# Mutating a minibinder against a C4-type zinc ribbon domain-containing protein

The target was a C4-type zinc ribbon domain-containing protein from a Cloacimonadota bacterium.

Target sequence: MDKQLELLIMLHDLDLLLKEINNEKKAGFEVTEHKEELRKAKEKVIKGLEPTFLKRYEKLIDRYPRAVAPVIDGICYGCFVTLPTSFVVRKNKNEEVTICPYCGRFIYWFED

Starting binder sequence: DREERLRRKLERIKRTFEKRLRRLEELIREAGGFDDDDENFAKIIKKARRRFFKFLEEIERFLLRRARRQ

Predicted starting complex, target first:
């Protein structure tokens, strides 16, 4: 898997986890120090990302609940639109950062 | 046969999520300096695991609906 793509997936997982913790805080659950450790982990991932990918990611997560989505059976699970044949027949999937042409999300395929 | 292929696909997706969860655990542990038995670390990982399986359920529901139309 491409290193930038792996970092985008990890960033996305960390952000979704942080959002869940923030929602629990608003519901009266305790604020704990583990939130800060997640921010530290996020900072490490961000340092490894190219600025262009980070900027696109930030715009996506501001607009959508998910900025990174899997492709399964040729469908983007971010927007649920069938991708063009060129994406379906592509060799070396996950060997480069790839963008859904319809929603602009980062996309990846599950490993066999 | 058709059901078997769907089950195999879901199992591959599940294994991928479990692998990603383990890599996420390593990152969080290193960044936070957690010990293996840290109660806060265990709570973080439980939340992360719950989110992974929730998304897996969404994928499963979509694949099952799609399989019914075919």
């Amino acid at each position: 898997m491409d290193k930038q793509l792996e970092l985008l997936i990890m960033l996305h997982d960390l952000d979704l986890l942080l959002k869940e913790i923030n929602n629990e805080k608003k519901a009266g659950f305790e604020v704990t120090e583990h939130k800060e450790e997640l921010r530290k982990a996020k900072e490490k991932v961000i340092k490894g990302l190219e600025p262009t990918f980070l900027k696109r990611y930030e715009k996506l997560i501001d607009r959508y609940p998910r900025a990174v989505a899997p492709v399964i059976d040729g469908i983007c699970y971010g927007c649920f639109v069938t991708l063009p044949t060129s994406f379906v027949v592509r060799k070396n999937k996950n060997e480069e950062v790839t963008i859904c042409p319809y929603c602009g999300r980062f996309i990846y395929w599950f490993e066999d | 046969d058709r059901e078997e292929r769907l089950r195999r696909k879901l199992e591959r997706i599940k294994r991928t999520f479990e692998k990603r969860l383990r890599r996420l655990e390593e990152l969080i542990r290193e960044a936070g300096g957690f010990d293996d038995d840290d109660e806060n670390f265990a709570k973080i990982i439980k939340k992360a695991r719950r989110r992974f399986f929730k998304f897996l359920e969404e994928i499963e529901r979509f694949l099952l609906r799609r399989a019914r139309r075919q």

Every structure and effect on binding described here is a computed estimate, and none was measured.

## The middle of the binder's two helices

The first candidate put valine in place of Leu24, in the binder's helix 1. This variant was predicted to bind far less tightly than the starting design. Both side chains packed against the target's Asp13 and Leu14, although contacts with its Lys44 and Arg66 disappeared elsewhere. Valine is shorter and less comfortable in a helix, which may have disturbed the fit. The starting sequence remained the working design.

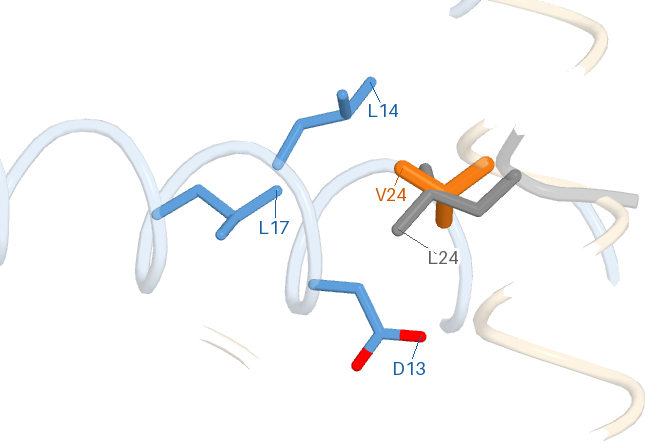
Valine (orange) in place of the binder's Leu24 (gray), with the target's Asp13, Leu14 and Leu17 (blue). Throughout, dashed lines are the polar contacts of just the one model drawn; the discussion ignores those that don't recur across predictions.

The next candidate combined glutamine in place of Leu24, leucine in place of Glu30 and lysine in place of Phe55. The computed verdict was greatly reduced binding. No reliable bound structure emerged, so new contacts could not be assessed. Leu24 had rested on the target's Asp13 and Leu14, and Phe55, in helix 2, on its Arg66 and Pro70, while Glu30 only grazed its Lys44. Making those packing residues polar was a plausible cause, but the effects could not be separated.

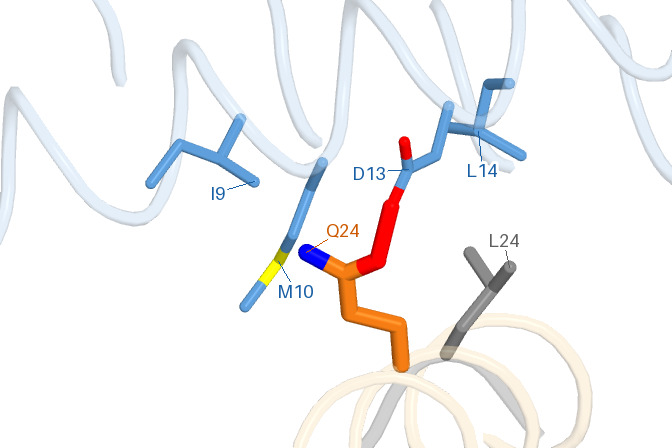
Glutamine in place of Leu24, with the target's Ile9, Met10, Asp13 and Leu14.

Tryptophan in place of Phe55, on its own, was likely a setback for binding. The larger ring lay against the same target residues, Arg66 and Pro70, while the binder's Arg50 lost its salt bridge to the target's Glu24. The added bulk found no new partner, though the contacts did not fully explain the decline.

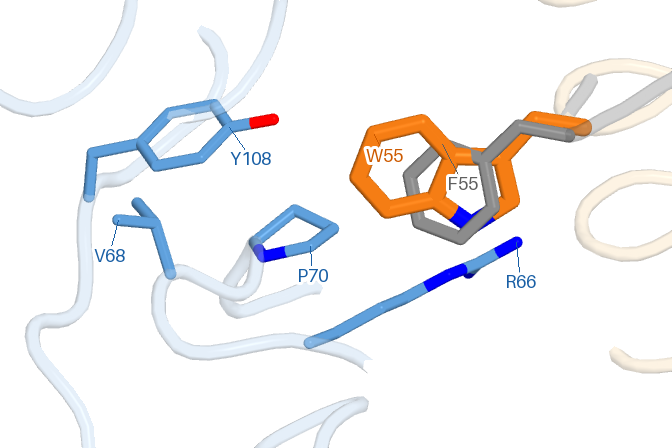
Tryptophan in place of Phe55, with the target's Arg66, Val68, Pro70 and Tyr108.

## Charged and aromatic patches on the target

With arginine in place of Lys47, in helix 2, the binder was expected to hold the target more tightly than the working design. Lysine had packed on the target's Ile21 and formed a salt bridge with Glu24. Arginine kept both, added packing on Leu17 and Glu20, and paired with Glu20 as well. Its broad charged tip can span neighbouring carboxylates, which probably outweighed the salt bridges lost by the binder's Arg50 and Glu58. This candidate became the working design.

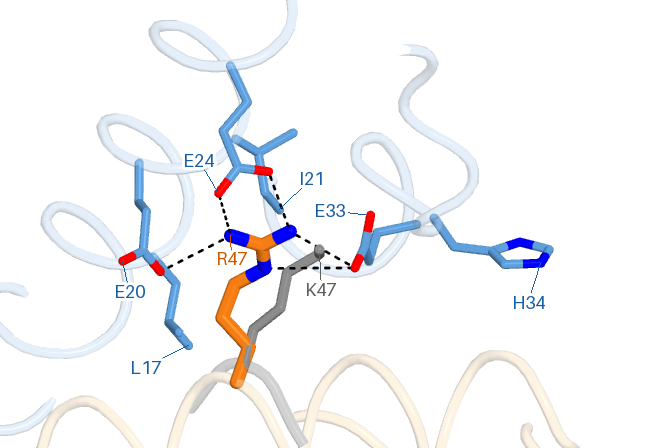
Arginine in place of Lys47, with the target's Leu17, Glu20, Ile21 and Glu24.

For threonine in place of Ile13 together with leucine in place of Phe62, the modelled verdict was reduced binding. Threonine, in helix 1, still touched the target's Phe110, as isoleucine had. Near the end of helix 2, Phe62 had covered the target's Ile75, Tyr77 and Phe80, but leucine reached only Tyr77. Poorer coverage of this hydrophobic patch may have mattered, although neither mutation was tried alone.

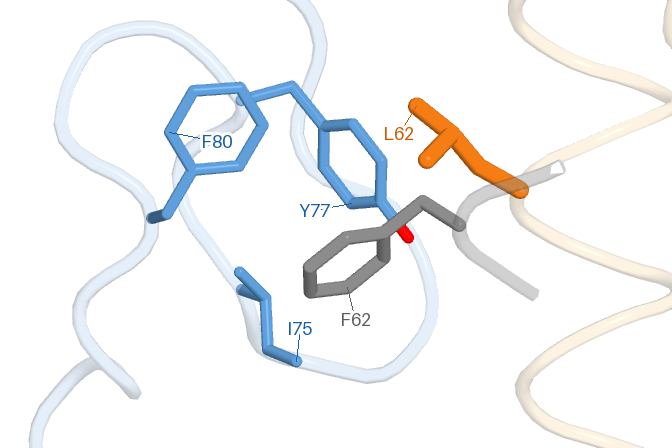
Leucine in place of Phe62, with the target's Ile75, Tyr77 and Phe80.

Leucine in place of Phe17, threonine in place of Leu24 and glutamate in place of Arg47 together amounted to a large predicted setback. The binder's position 17 left the target's Phe110 and merely brushed Tyr108. Threonine kept the packing at position 24 and added a hydrogen bond to the target's Asp13. Glutamate touched the target's Phe29, but gave up the salt bridges to Glu20 and Glu24 and set a negative charge beside Glu24. That repulsion was one reasonable suspect, and the short branched residue at position 24 was another.

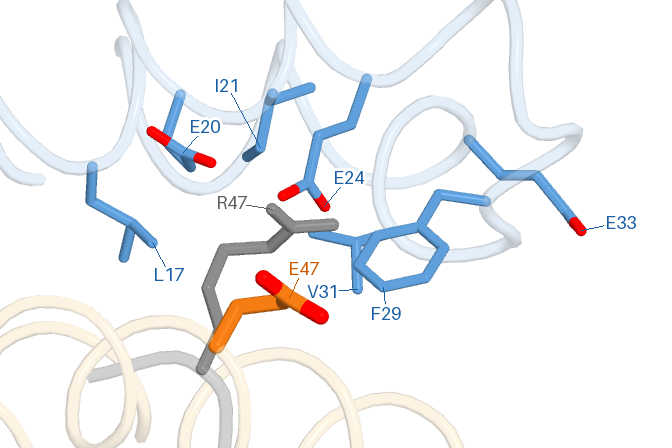
Glutamate in place of Arg47, with the target's Glu20, Ile21, Glu24 and Phe29.

## The flanks of the interface

A variant with lysine in place of Arg12 and asparagine in place of Gly32 was predicted to bind more tightly than the working design. Lysine preserved the packing and salt bridge with the target's Asp112. At the far end of helix 1, glycine had scarcely met the target's Glu37, whereas asparagine hydrogen-bonded to its backbone and packed on Glu37 and Lys40. The binder's Thr16 also gained a bond to the backbone of the target's Glu111. Asparagine's new contacts offered the more obvious explanation, without excluding a part for lysine. Both mutations entered the working design.

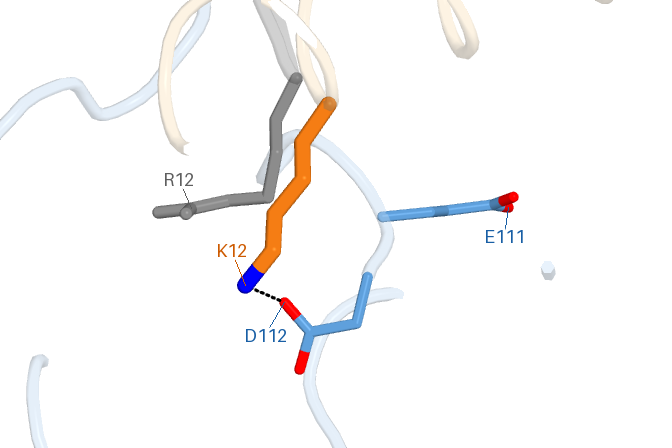
Lysine in place of Arg12, with the target's Glu111 and Asp112.

Next came histidine in place of Thr16, tyrosine in place of Asn32 and tyrosine in place of Phe52. The predicted verdict was sharply reduced binding. Histidine packed on the target's Tyr108 and Phe110 but lost the backbone bond to Glu111. Tyr32 still touched the target's Glu37, without the backbone bond or the contact with Lys40. Tyr52 added a hydrogen bond to the target's Asp13, which apparently could not make up for the other changes.

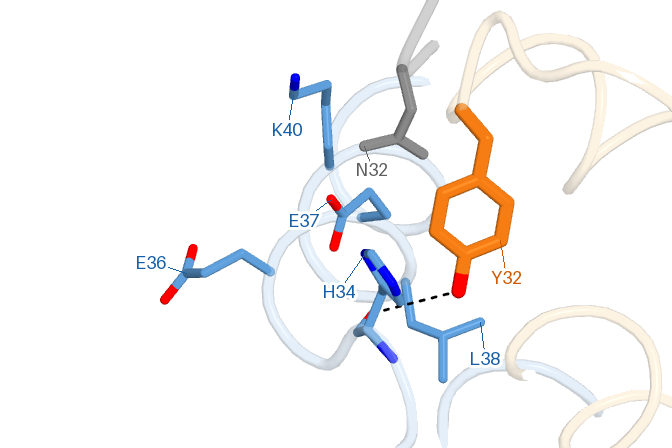
Tyrosine in place of Asn32, with the target's His34, Glu37 and Lys40.

Alanine in place of Glu30, paired with glutamate in place of Arg47, was likely a step backward for binding. Alanine gave up the salt bridge that Glu30 now made with the target's Lys44. Glutamate lost arginine's packing on the target's Leu17 and Ile21 and its pairing with Glu20 and Glu24, and again sat near a like charge. Both mutations removed favourable electrostatics, so either could have contributed.

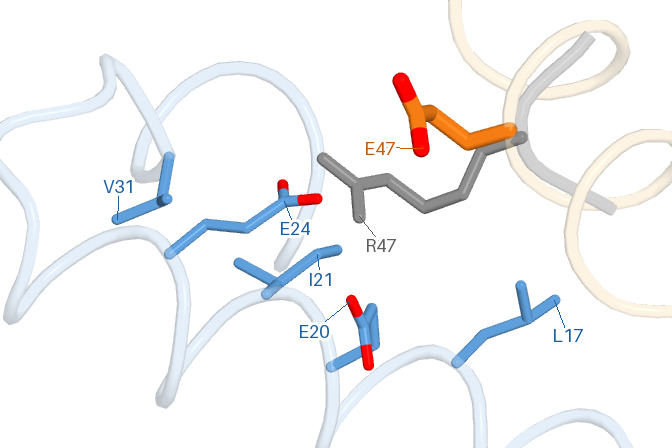
Glutamate in place of Arg47, with the target's Leu17, Glu20, Ile21 and Glu24.

Glutamine in place of Asn32 gave a variant expected to bind far less tightly than the working design. Glutamine still hydrogen-bonded to the target's Glu37, but no longer to its backbone, and it left Lys40. Elsewhere, the binder's Thr16 lost its bond to the target's Glu111, and Arg47 its salt bridge to Glu20. The same amide on a longer stalk was the only change, suggesting that precise reach mattered here.

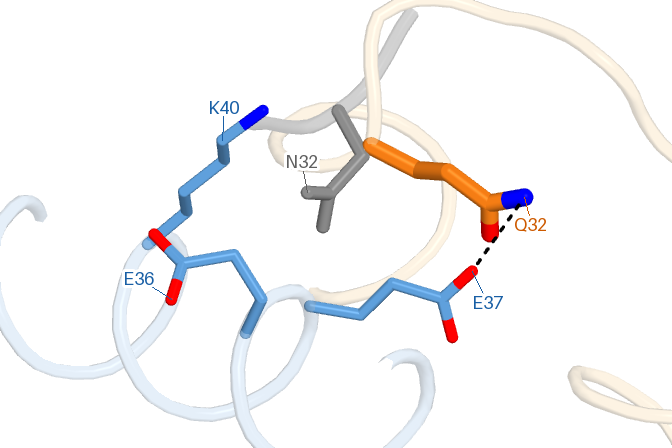
Glutamine in place of Asn32, with the target's Glu36, Glu37 and Lys40.

On isoleucine in place of Arg23 with lysine in place of Ile44, the computed verdict was much weaker binding. Arg23, in helix 1, had formed a salt bridge with the target's Glu6, and Ile44, in helix 2, had packed on its His34 and Glu37. The model could not place this candidate with confidence. Removing a charge pair and putting a charge at a packing site were both possible causes.

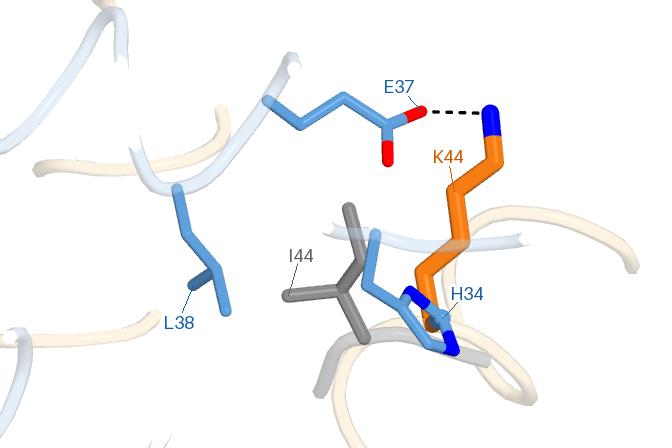
Lysine in place of Ile44, with the target's His34, Glu37 and Leu38.

## Along helix 2 and the adjoining turns of helix 1

Valine in place of Asn32 plus glutamate in place of Arg51 was likely a major setback for binding. Valine touched the target's Glu37, but its side chain could not hydrogen-bond. Arg51 had packed on the target's Leu16 and Leu17, near the like charge of its Arg66. Glutamate left those leucines and met another like charge, Glu20. That repulsion may have compounded the loss of asparagine.

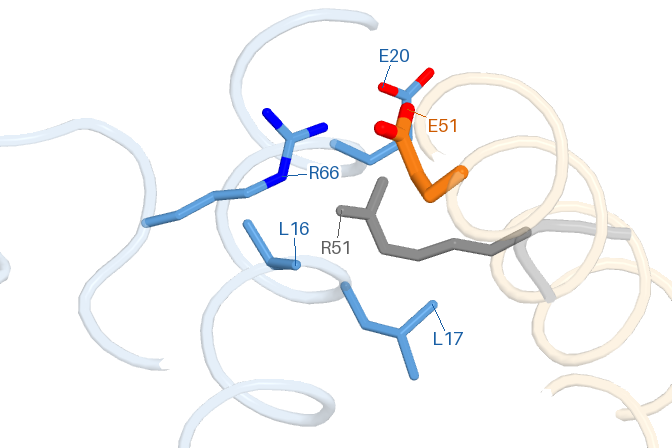
Glutamate in place of Arg51, with the target's Leu16, Leu17, Glu20 and Arg66.

With leucine in place of Lys19, leucine in place of Arg51 and methionine in place of Glu58, the binder was predicted to bind about as well as the working design. Position 19 had no lasting target contact either way. Leu51 kept the packing on the target's Leu16 and Leu17 without a charge, and Met58 settled on its Tyr77 and Phe80, where glutamate had barely reached Tyr77. Losses elsewhere, including Thr16's bond to the target's Glu111, may have offset this. The mutations were not kept.

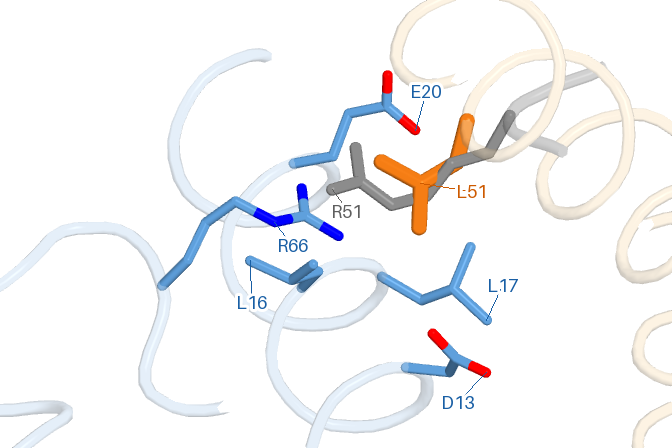
Leucine in place of Arg51, with the target's Leu16, Leu17, Glu20 and Arg66.

The modelled verdict on histidine in place of Ile44 with tryptophan in place of Leu63 was reduced binding. Histidine traded packing on the target's His34 and Glu37 for packing on Glu33 and Leu38 and a bond to the His34 backbone. Tryptophan stayed on the target's Ile72 and added a hydrogen bond to Tyr77. However, the binder's Lys43, Phe55 and Ile59 all lost some packing, hinting that the rings unsettled helix 2.

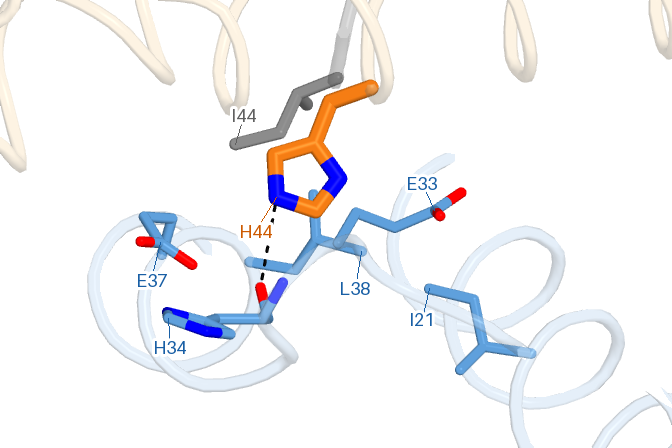
Histidine in place of Ile44, with the target's Glu33, His34, Glu37 and Leu38.

Alanine in place of Phe52 was likely a wash for binding. The ring had rested on the target's Asp13, and alanine made no persistent contact. A carboxylate is a poor partner for a nonpolar ring, so perhaps little was there to lose. The working design kept its phenylalanine.

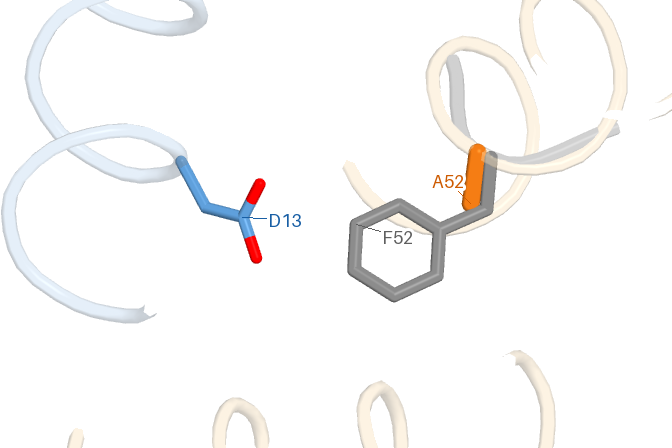
Alanine in place of Phe52, with the target's Asp13.

## The target's tail and helical face

The variant carrying asparagine in place of Thr16, leucine in place of Phe17 and lysine in place of Arg49 was expected to bind more tightly than the working design. Like their predecessors, Asn16 and Leu17 packed on the target's Phe110, and Asn16 bonded to the backbone of Glu111. Position 49 stayed clear of the target. The binder's Arg51 no longer sat near the target's Arg66, but the contacts otherwise did little to explain the gain. All three mutations were carried forward. Leu17 had also appeared in a much poorer candidate, a reminder that a combination says little about each member.

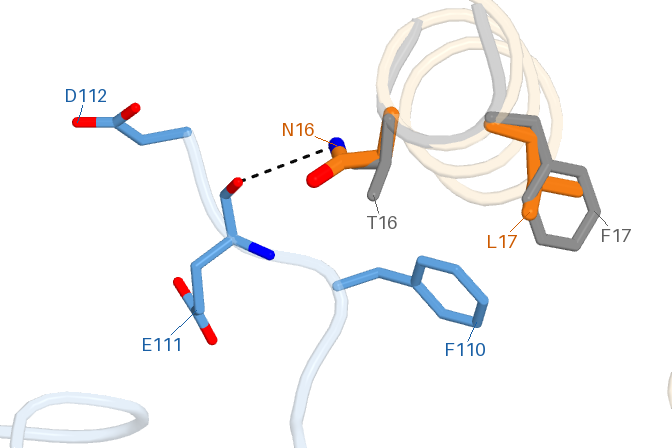
Asparagine in place of Thr16 and leucine in place of Phe17, with the target's Phe110, Glu111 and Asp112.

For asparagine in place of Arg51, the computed verdict was essentially unchanged binding. In this working design, arginine packed on the target's Leu16 and Leu17 and paired with Glu20. Asparagine offered only a hydrogen bond to Glu20, but the binder's Arg50 regained its salt bridge to the target's Glu24, possibly compensating. Arg51 stayed.

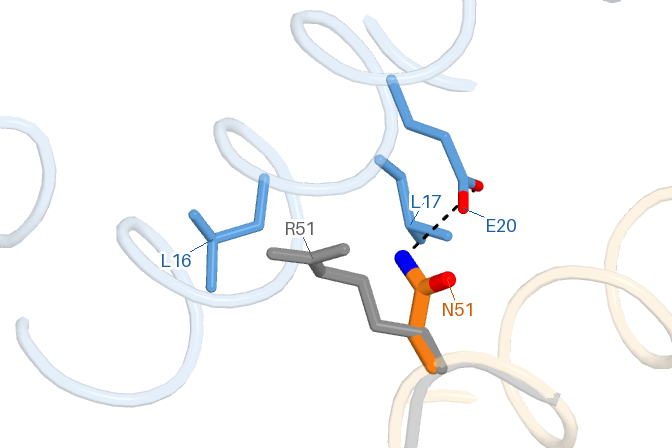
Asparagine in place of Arg51, with the target's Leu16, Leu17 and Glu20.

Combining asparagine in place of Arg51, phenylalanine in place of Leu56 and histidine in place of Phe62 likely made little difference to binding. Asn51 again bonded to the target's Glu20, and position 56 remained out of steady contact. His62 kept the target's Tyr77 and Phe80 but let go of Ile72 and Ile75, while the binder's Lys12 regained a salt bridge to the target's Asp112. A flat ring may have preserved enough of phenylalanine's role. The working design was unchanged.

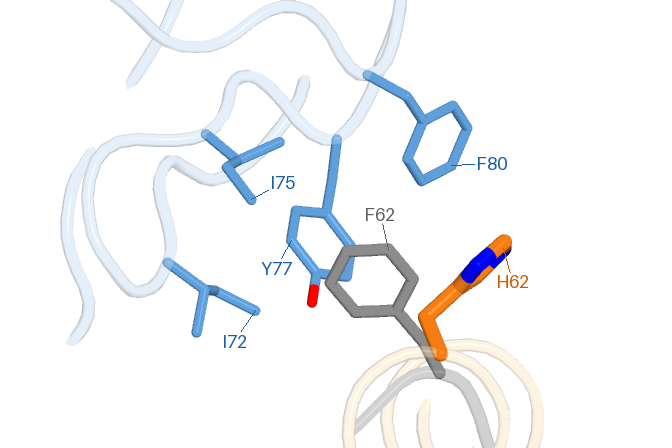
Histidine in place of Phe62, with the target's Ile72, Ile75, Tyr77 and Phe80.

With aspartate in place of Asn40, early in helix 2, the binder was predicted to bind about as tightly as the working design. Both residues packed on the target's His34. Aspartate brought a like charge near its Glu37, while the binder's Glu58 regained a salt bridge to the target's Arg66. These effects may have cancelled, and Asn40 was retained.

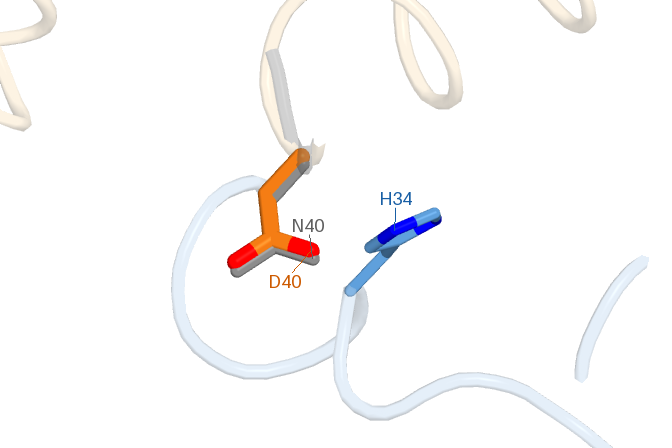
Aspartate in place of Asn40, with the target's His34.

## What the predictions favoured

The best design overall was the candidate that introduced Asn16, Leu17 and Lys49, on top of Arg47, Lys12 and Asn32. It was predicted to bind far better than the starting design, with a confidently modelled interface.

Final binder sequence: DREERLRRKLEKIKRNLEKRLRRLEELIREANGFDDDDENFAKIIKRAKRRFFKFLEEIERFLLRRARRQ

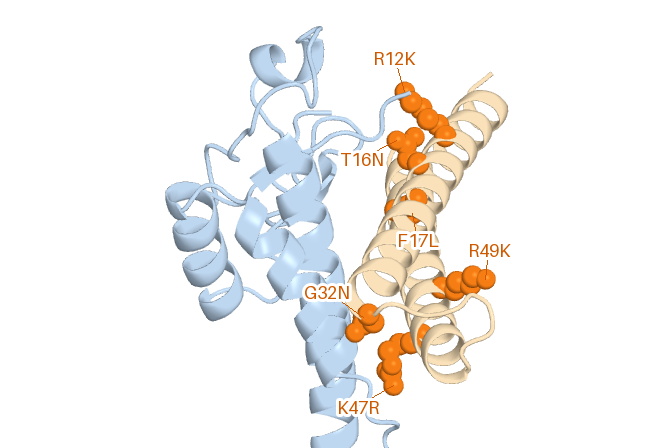
The final complex, with the target in pale blue, the binder in pale orange and side chains that differ from the start as orange spheres.

The clearest predicted preferences, each backed by a single mutation, were for arginine at binder position 47, spanning the target's Glu20 and Glu24; asparagine at 32, reaching the backbone of Glu37; leucine at 24, against Leu14; and phenylalanine over tryptophan at 55, against Arg66 and Pro70.

Around these, the favoured model placed Ile13, Asn16 and Leu17 on the target's Phe110, Leu27 and Ala31 along its helix near Ala41, and Ile44 on its His34. The binder's Ile59, Phe62 and Leu63 covered the hydrophobic patch around the target's Ile72, with combined mutations hinting that position 62 suited a ring. Positive residues at binder positions 9, 20, 23 and 66 paired with target carboxylates. Position 52 tolerated alanine, and positions 40 and 51 tolerated small polar replacements.

The predictions argued against valine or polar residues at 24, longer or nonpolar replacements for Asn32, lysine or histidine at 44, and glutamate at 47 or 51, although much of that evidence came from combinations. Overall, they favoured well-fitted nonpolar side chains, short amides able to reach the target's backbone, and positive charge facing its acidic residues.